Designing a minibinder for a Parcubacteria four helix bundle protein

The surface that the binder covered was a long, mostly helical face of a four helix bundle protein from the Parcubacteria group. It combined leucine, isoleucine and methionine with small alanine and glycine residues and a scattering of charged side chains.

The target had this sequence: MSFIDQLPNKRSSWVIGDQLLRSATSIGANMIEGRAASTRLELKKFNEIALKSANETRYWLLLLRDAKLMLTQEEAITKLLCELEELTRMIASGIIKLKQKL

The starting binder, a 71-residue design with two helices, had this sequence: MDELRKKLLERFIEYFKELKELLAEMWEEMDSSSSSSSDDPEERLERYVRRIEANEKELKEMIKKIRKKFE

This is the structural model for those sequences.
């Protein structure tokens, strides 16, 4: 019983960190690629991928917070969630604007 | 480890701030065809992109350091 209980904790934080990096940088990659879009529909598609990536990033951050994997960093995680929420709202607003012009 | 984790989270905060700045600039560009500032709009956007890409590289290096400690 105690032997099994120790297995997932060693890998949890670095697995979550790798997923966080992947999803977070996908936001930037899609926003930057959208700059080269040749149509409004293409630009909207890149921003939709960025929005999905922002939602996935939020999931990983909540997992870090709620699983208490970074107990001494609770303030930094809270600030990061706040910044991500603002970014997410800006992306969503941009998608709405692009939809109105299609 | 705690210091490395703190620096990682602070780097992500800066990364999201830079993404918000890029997005704000991109949408302002769509609303207006020109800026009254002395800066060229395309050069401003390219500066944001360079900062974002530099931050991404730093994030990758920090994650590598954390992974290496869990090898």
């Amino acid at each position: 019983m105690s032997f099994i209980d120790q297995l997932p904790n060693k890998r949890s934080s670095w697995v979550i960190g790798d997923q966080l990096l992947r999803s977070a940088t996908s936001i930037g990659a899609n926003m930057i690629e959208g700059r080269a879009a040749s149509t409004r529909l293409e630009l909207k598609k890149f921003n939709e991928i960025a929005l999905k990536s922002a939602n996935e990033t939020r999931y990983w951050l909540l997992l870090l917070r709620d699983a208490k994997l970074m107990l001494t960093q609770e303030e930094a995680i809270t600030k990061l969630l706040c910044e991500l929420e603002e970014l997410t709202r800006m992306i969503a607003s941009g998608i709405i604007k692009l939809k109105q012009k299609l | 480890m705690d210091e490395l984790r703190k620096k990682l989270l602070e780097r992500f905060i800066e990364y999201f701030k830079e993404l918000k700045e890029l997005l704000a600039e991109m949408w302002e560009e769509m609303d207006s065809s020109s800026s009254s500032s002395s800066d060229d709009p395309e050069e401003r956007l390219e500066r944001y992109v360079r900062r974002i890409e530099a931050n991404e590289k730093e994030l990758k290096e920090m994650i590598k350091k954390i992974r290496k400690k869990f090898e």

All structures were predicted, and all effects on binding were computed from them rather than measured. Each variant was made from the best design so far, and its changes were carried forward only if it improved on that design.

Binding was evaluated for D2->S, which was predicted neither to help nor to hurt. At the start of the binder's first helix, aspartate had only grazed the target's loop residues T72 and Q73, whereas serine formed hydrogen bonds with both. Such bonds may earn little at the edge of an interface, where water can supply them equally well. The change was not kept.

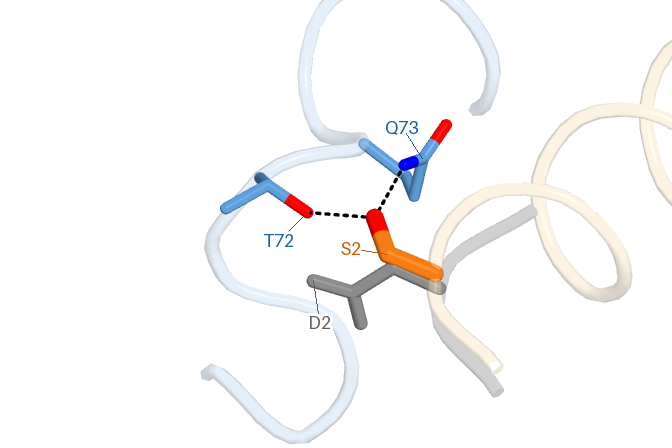
The binder's D2->S change is shown with the old side chain in gray, the new one in orange, and target residues T72 and Q73 in blue. These views use one predicted model apiece and draw its polar contacts as dashes; the discussion ignores those that don't recur across predictions.

E56->D and R67->H in the binder's second helix, when compared with the starting design, produced looser predicted binding. The shorter acid at position 56 still lay against target T25. Histidine kept arginine's contact with target W14 and added a hydrogen bond to target D18, while the contacts around target R35 were reshuffled. The loss could not be assigned to either change alone, and both were dropped.

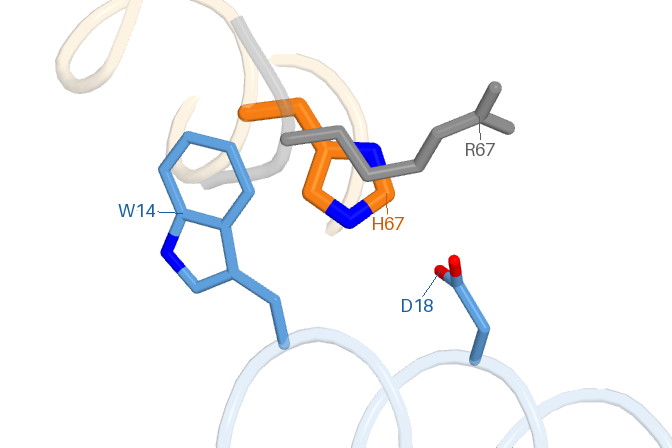
The R67->H change is shown with target W14 and D18.

As for E46->Q, the binder ended up with about the same predicted binding as before. Glutamate on the second helix had formed a salt bridge with target R35, and the similarly sized but neutral glutamine hardly reached that residue. This suggested that the salt bridge contributed little. The starting design remained the best so far.

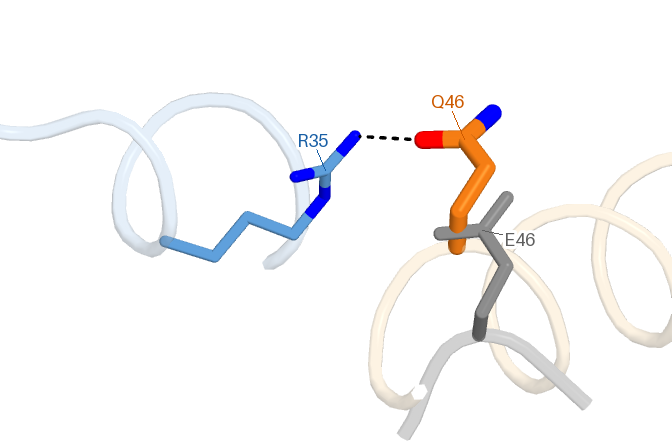
The E46->Q change is shown with target R35.

In the I13->K variant, predicted recognition of the target was intact. Isoleucine on the first helix had rested against target K79 and L80, while lysine lay against L80 and E83. The binder's K17 also ceased to sit near the like charge of target K79. Lysine's long hydrocarbon stem probably stood in for isoleucine, but with no net benefit the change was left behind.

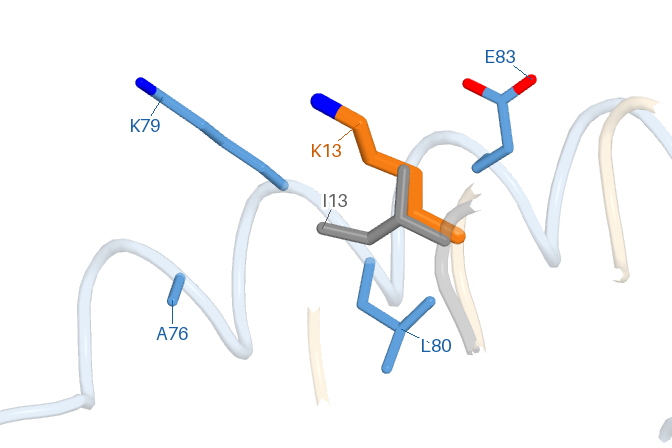
The I13->K change is shown with target K79, L80 and E83.

The variant with F12->Y and M26->Y was predicted to bind the target more strongly than the best design so far. Both positions lay on the first helix. Phenylalanine at position 12 had contacted target L20, L21, A24 and L80. Tyrosine kept most of this packing and used its hydroxyl to form a hydrogen bond with the backbone of L21. At position 26, methionine had met target R35, and tyrosine reached target L43 as well. The binder's E29 also took over from E46 as the salt bridge partner of target R35.

Tyrosine plausibly suited these sites because it offers a broad nonpolar ring with a polar tip, although the contribution of each change was not isolated. Both were carried forward.

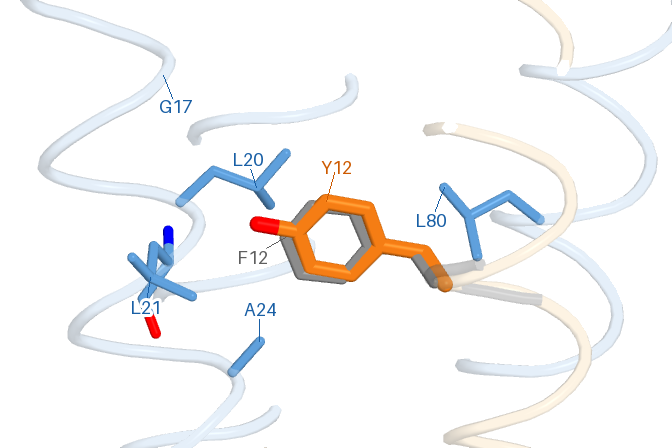
The F12->Y change is shown with target L20, L21, A24 and L80.

In the variant with R44->W and R67->I, computed recognition of the target was far poorer than in the best design so far. On the second helix, tryptophan at position 44 replaced a positive charge near target R35 with a packing contact. The binder's R67, however, had by now acquired a salt bridge to target D18 and a hydrogen bond to the backbone of target W14, and isoleucine merely leaned on W14. Losing those polar bonds was one likely cost, but the binder's Y48 and I52 also lost contact with target M31, and either change could have been responsible. Neither was kept.

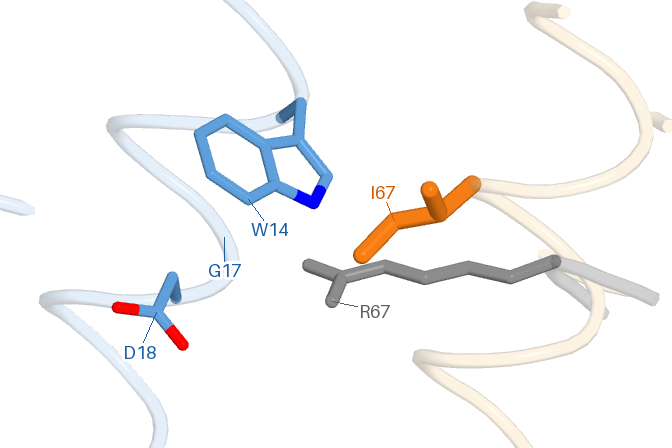
The R67->I change is shown with target W14, G17 and D18.

Binding was evaluated for L45->I, which was predicted to hurt it. Both side chains contacted target R35 from the second helix, but in the variant the binder's Y48, about a turn away, lost its hold on target M31 and R35. Isoleucine branches closer to the backbone than leucine, and that shape may have disturbed its neighbor. Leucine stayed.

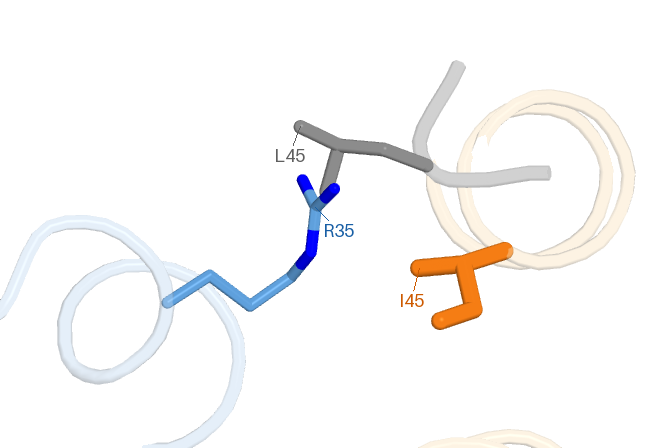
The L45->I change is shown with target R35, with the old binder laid onto the new pose.

W27->T and E53->W in the binder, when compared with the best design so far, produced equivalent predicted binding. Tryptophan on the first helix had covered target G94 and L98, whereas the small threonine only brushed target K97. On the second helix, the new tryptophan settled against target I32, which glutamate had scarcely reached. A gain may have offset a loss, or neither change may have mattered much. The pair was set aside.

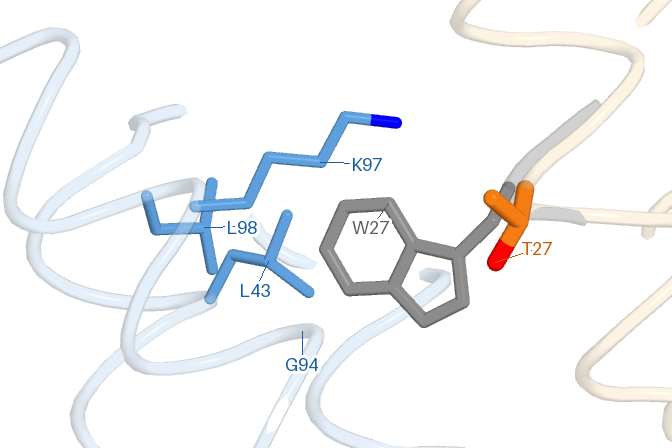
The W27->T change is shown with target G94, K97 and L98.

As for W27->M alone, the binder was expected to bind about as well as before. Methionine gave up the ring's packing against target G94 and L98 and made only glancing contact with M90, G94 and K97. No second change was present to compensate, so the large ring at position 27 appeared dispensable. Removing it brought no advantage either, and tryptophan remained.

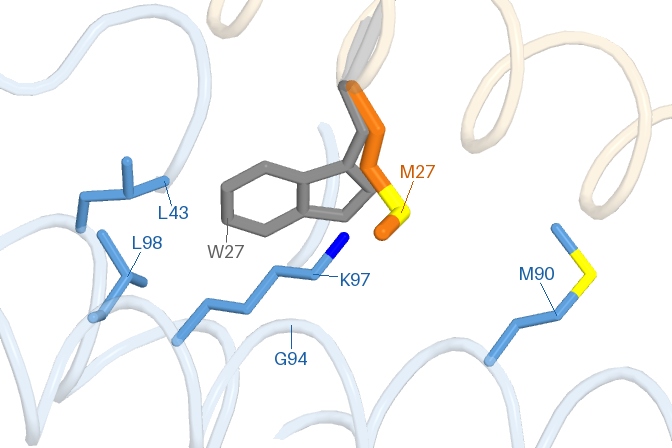
The W27->M change is shown with target M90, G94, K97 and L98.

In the variant with I52->L and L59->I, modelled recognition of the target was poorer. Isoleucine at position 52 on the second helix had fitted against target G28, M31 and I32, and leucine retained only I32. Position 59 went from a faint contact with target L21 to a firmer one. The reduced fit at position 52 seemed the likelier cause, though the changes were not tested separately. Both were discarded.

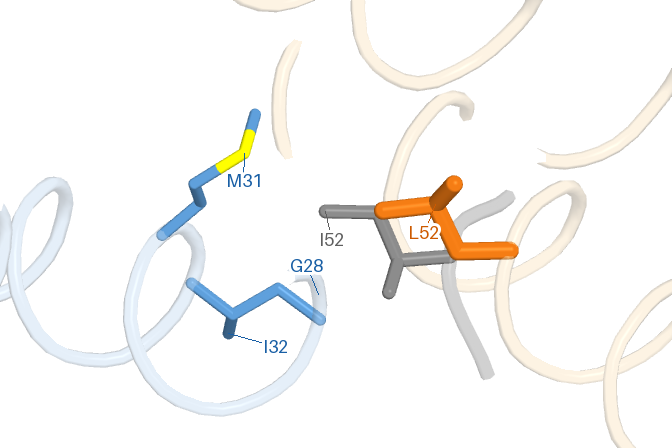
The I52->L change is shown with target G28, M31 and I32.

It seemed from the prediction that the variant with M30->W and F70->L bound far less strongly than the best design so far. Late in the first helix, methionine had touched target L43, and tryptophan spread over T39, R40 and L98 too. At the end of the second helix, leucine engaged target K10 and W14 more closely than phenylalanine had, and a backbone hydrogen bond to K10 appeared.

These added contacts did not explain the result. A possible clue was that the binder's E29 and L45 both lost their interactions with target R35, perhaps because the bulky tryptophan rearranged that region. Neither change was adopted.

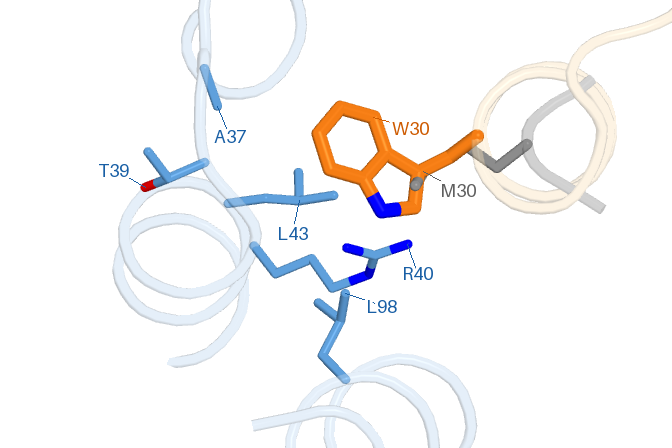
The M30->W change is shown with target T39, R40, L43 and L98.

In the L23->V variant, predicted recognition of the target was poorer than in the best design so far. Leucine had reached from the first helix into a hydrophobic patch formed by target M31, M90 and I91. The shorter valine missed I91, and the binder's Y48 and I52 also came away from target M31. The patch apparently needed leucine's reach, and leucine was retained.

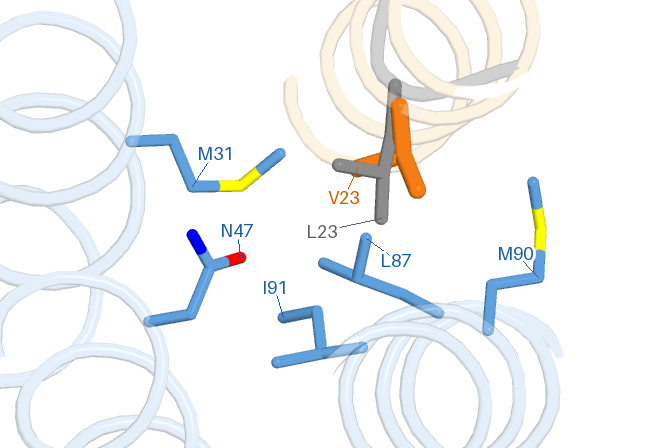
The L23->V change is shown with target M31, M90 and I91.

Binding was evaluated for V49->L, which was computed to weaken it. Valine on the second helix had sat against target I32, but leucine, despite being larger, made only marginal contact. The binder also lost contacts from I52 to target M31 and from K60 to target L21. A compact side chain probably let this helix seat better, and the change was rejected.

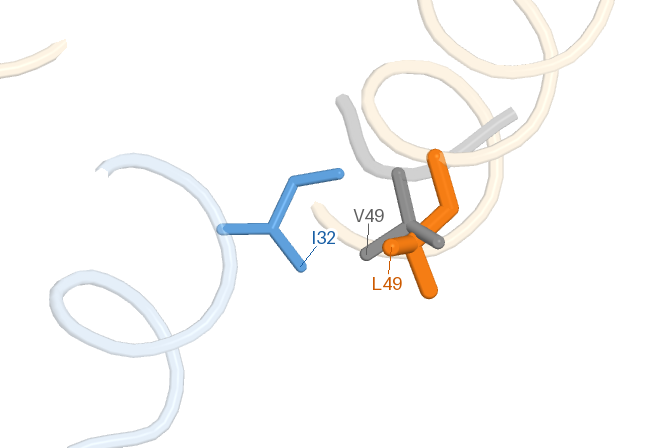
The V49->L change is shown with target I32.

Y48->R in the binder, when compared with the best design so far, produced looser modelled binding. Tyrosine on the second helix had lain against target M31 and R35, while arginine found no consistent partner on the target. An aromatic ring can pack against both methionine and arginine, whereas a positive side chain may have been repelled by target R35. Tyrosine was kept.

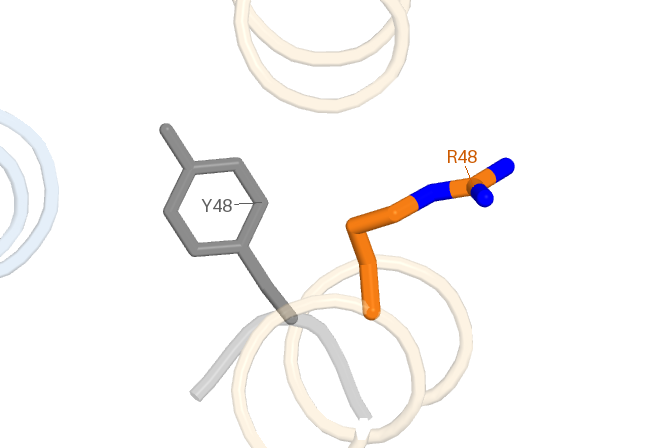
The Y48->R change is shown with the old binder laid onto the new pose and no target residue near enough to draw.

As for K6->A with I52->Y, the binder ended up with worse predicted binding. On the first helix, alanine lost most of lysine's contact with target Q73. On the second, tyrosine made no stable contact where isoleucine had met target G28, M31 and I32. The ring may have been too large for that site, although the loss of lysine could also have contributed. Neither change went forward.

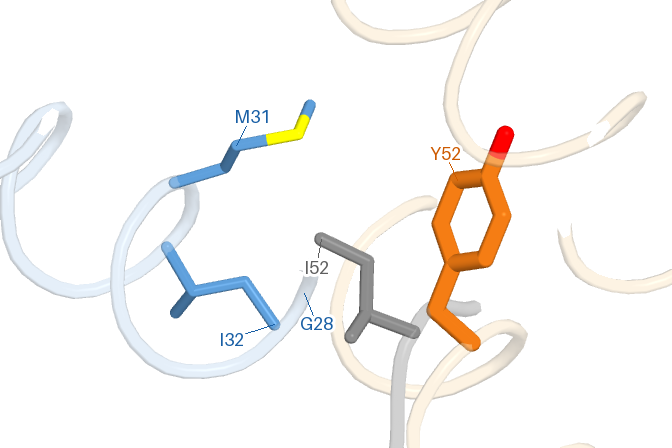
The I52->Y change is shown with target G28, M31 and I32.

In the E56->I variant, predicted recognition of the target was better. Glutamate on the second helix had contacted target T25 and formed a hydrogen bond with the backbone of target A29. Isoleucine kept only the T25 contact, so no new interaction explained the gain. One reading was that partly burying a charge had cost more than the hydrogen bond repaid, while a nonpolar side chain suited threonine's methyl group. The earlier aspartate would have left that charge in place. Isoleucine was carried forward along with the two tyrosines.

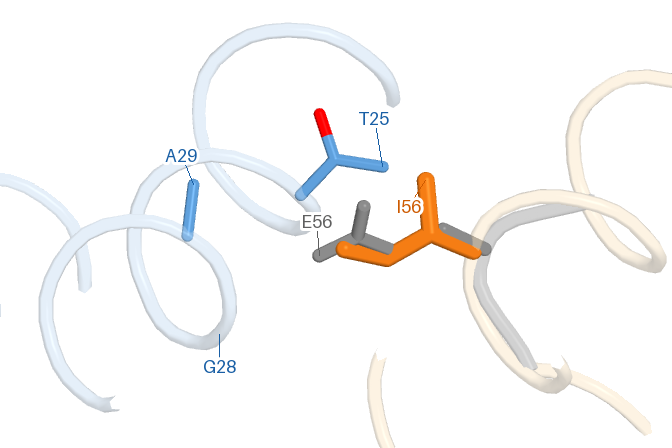
The E56->I change is shown with target T25, G28 and A29.

The variant with D2->H and L9->W was predicted to bind less strongly than the best design so far. Early in the first helix, histidine lost the hydrogen bonds that aspartate had by then formed with target T72 and Q73. Leucine at position 9 had nestled among target M70, Q73, A76 and I77, and tryptophan exchanged M70 and I77 for L20 and L80. The binder's Y12 also lost its hydrogen bond to target L21, suggesting crowding by the larger ring. The two effects could not be separated, and both changes were dropped.

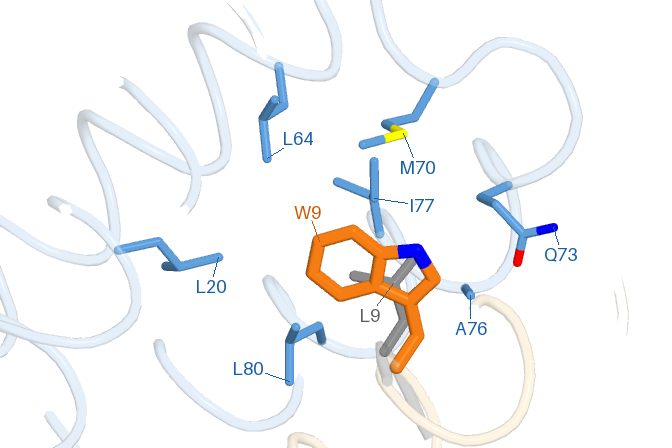
The L9->W change is shown with target L20, M70, Q73, A76, I77 and L80.

The best design overall carried F12->Y, M26->Y and E56->I. Its predicted binding was far better than that of the starting design, and its interface was modelled with confidence.

Its sequence was: MDELRKKLLERYIEYFKELKELLAEYWEEMDSSSSSSSDDPEERLERYVRRIEANIKELKEMIKKIRKKFE

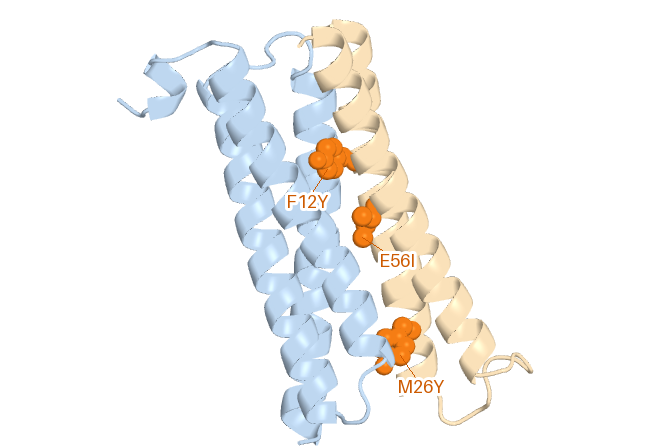
The whole final complex is shown with the target in pale blue, the binder in pale orange, and the side chains that differ from the start as orange spheres.

The predictions favored a binder with a closely fitted, largely nonpolar face. On its first helix, this meant leucine at positions 9 and 23 and tyrosine at 12 and 26, the tyrosines being supported only as a pair. The binder's Y15, F16 and L19 filled out that face, and its K20 paired with target E83 and E86, though none of these was varied. On the second helix, the predictions favored leucine at 45, an aromatic ring at 48, compact valine at 49 and probably isoleucine at 52, together covering target M31, I32 and R35. They also favored a nonpolar side chain at 56 opposite target T25 and, on the evidence of paired changes, arginine at 67 near target D18.

Binder positions 2, 13, 27 and 46 each tolerated a substitution without gaining from it. The predictions argued against shortening position 23, altering the branched shapes at 45 and 49, or placing a positive charge at 48, and less certainly against tryptophan at 9, 30 or 44. Across this surface, they rewarded a close fit more reliably than added bulk or extra contacts.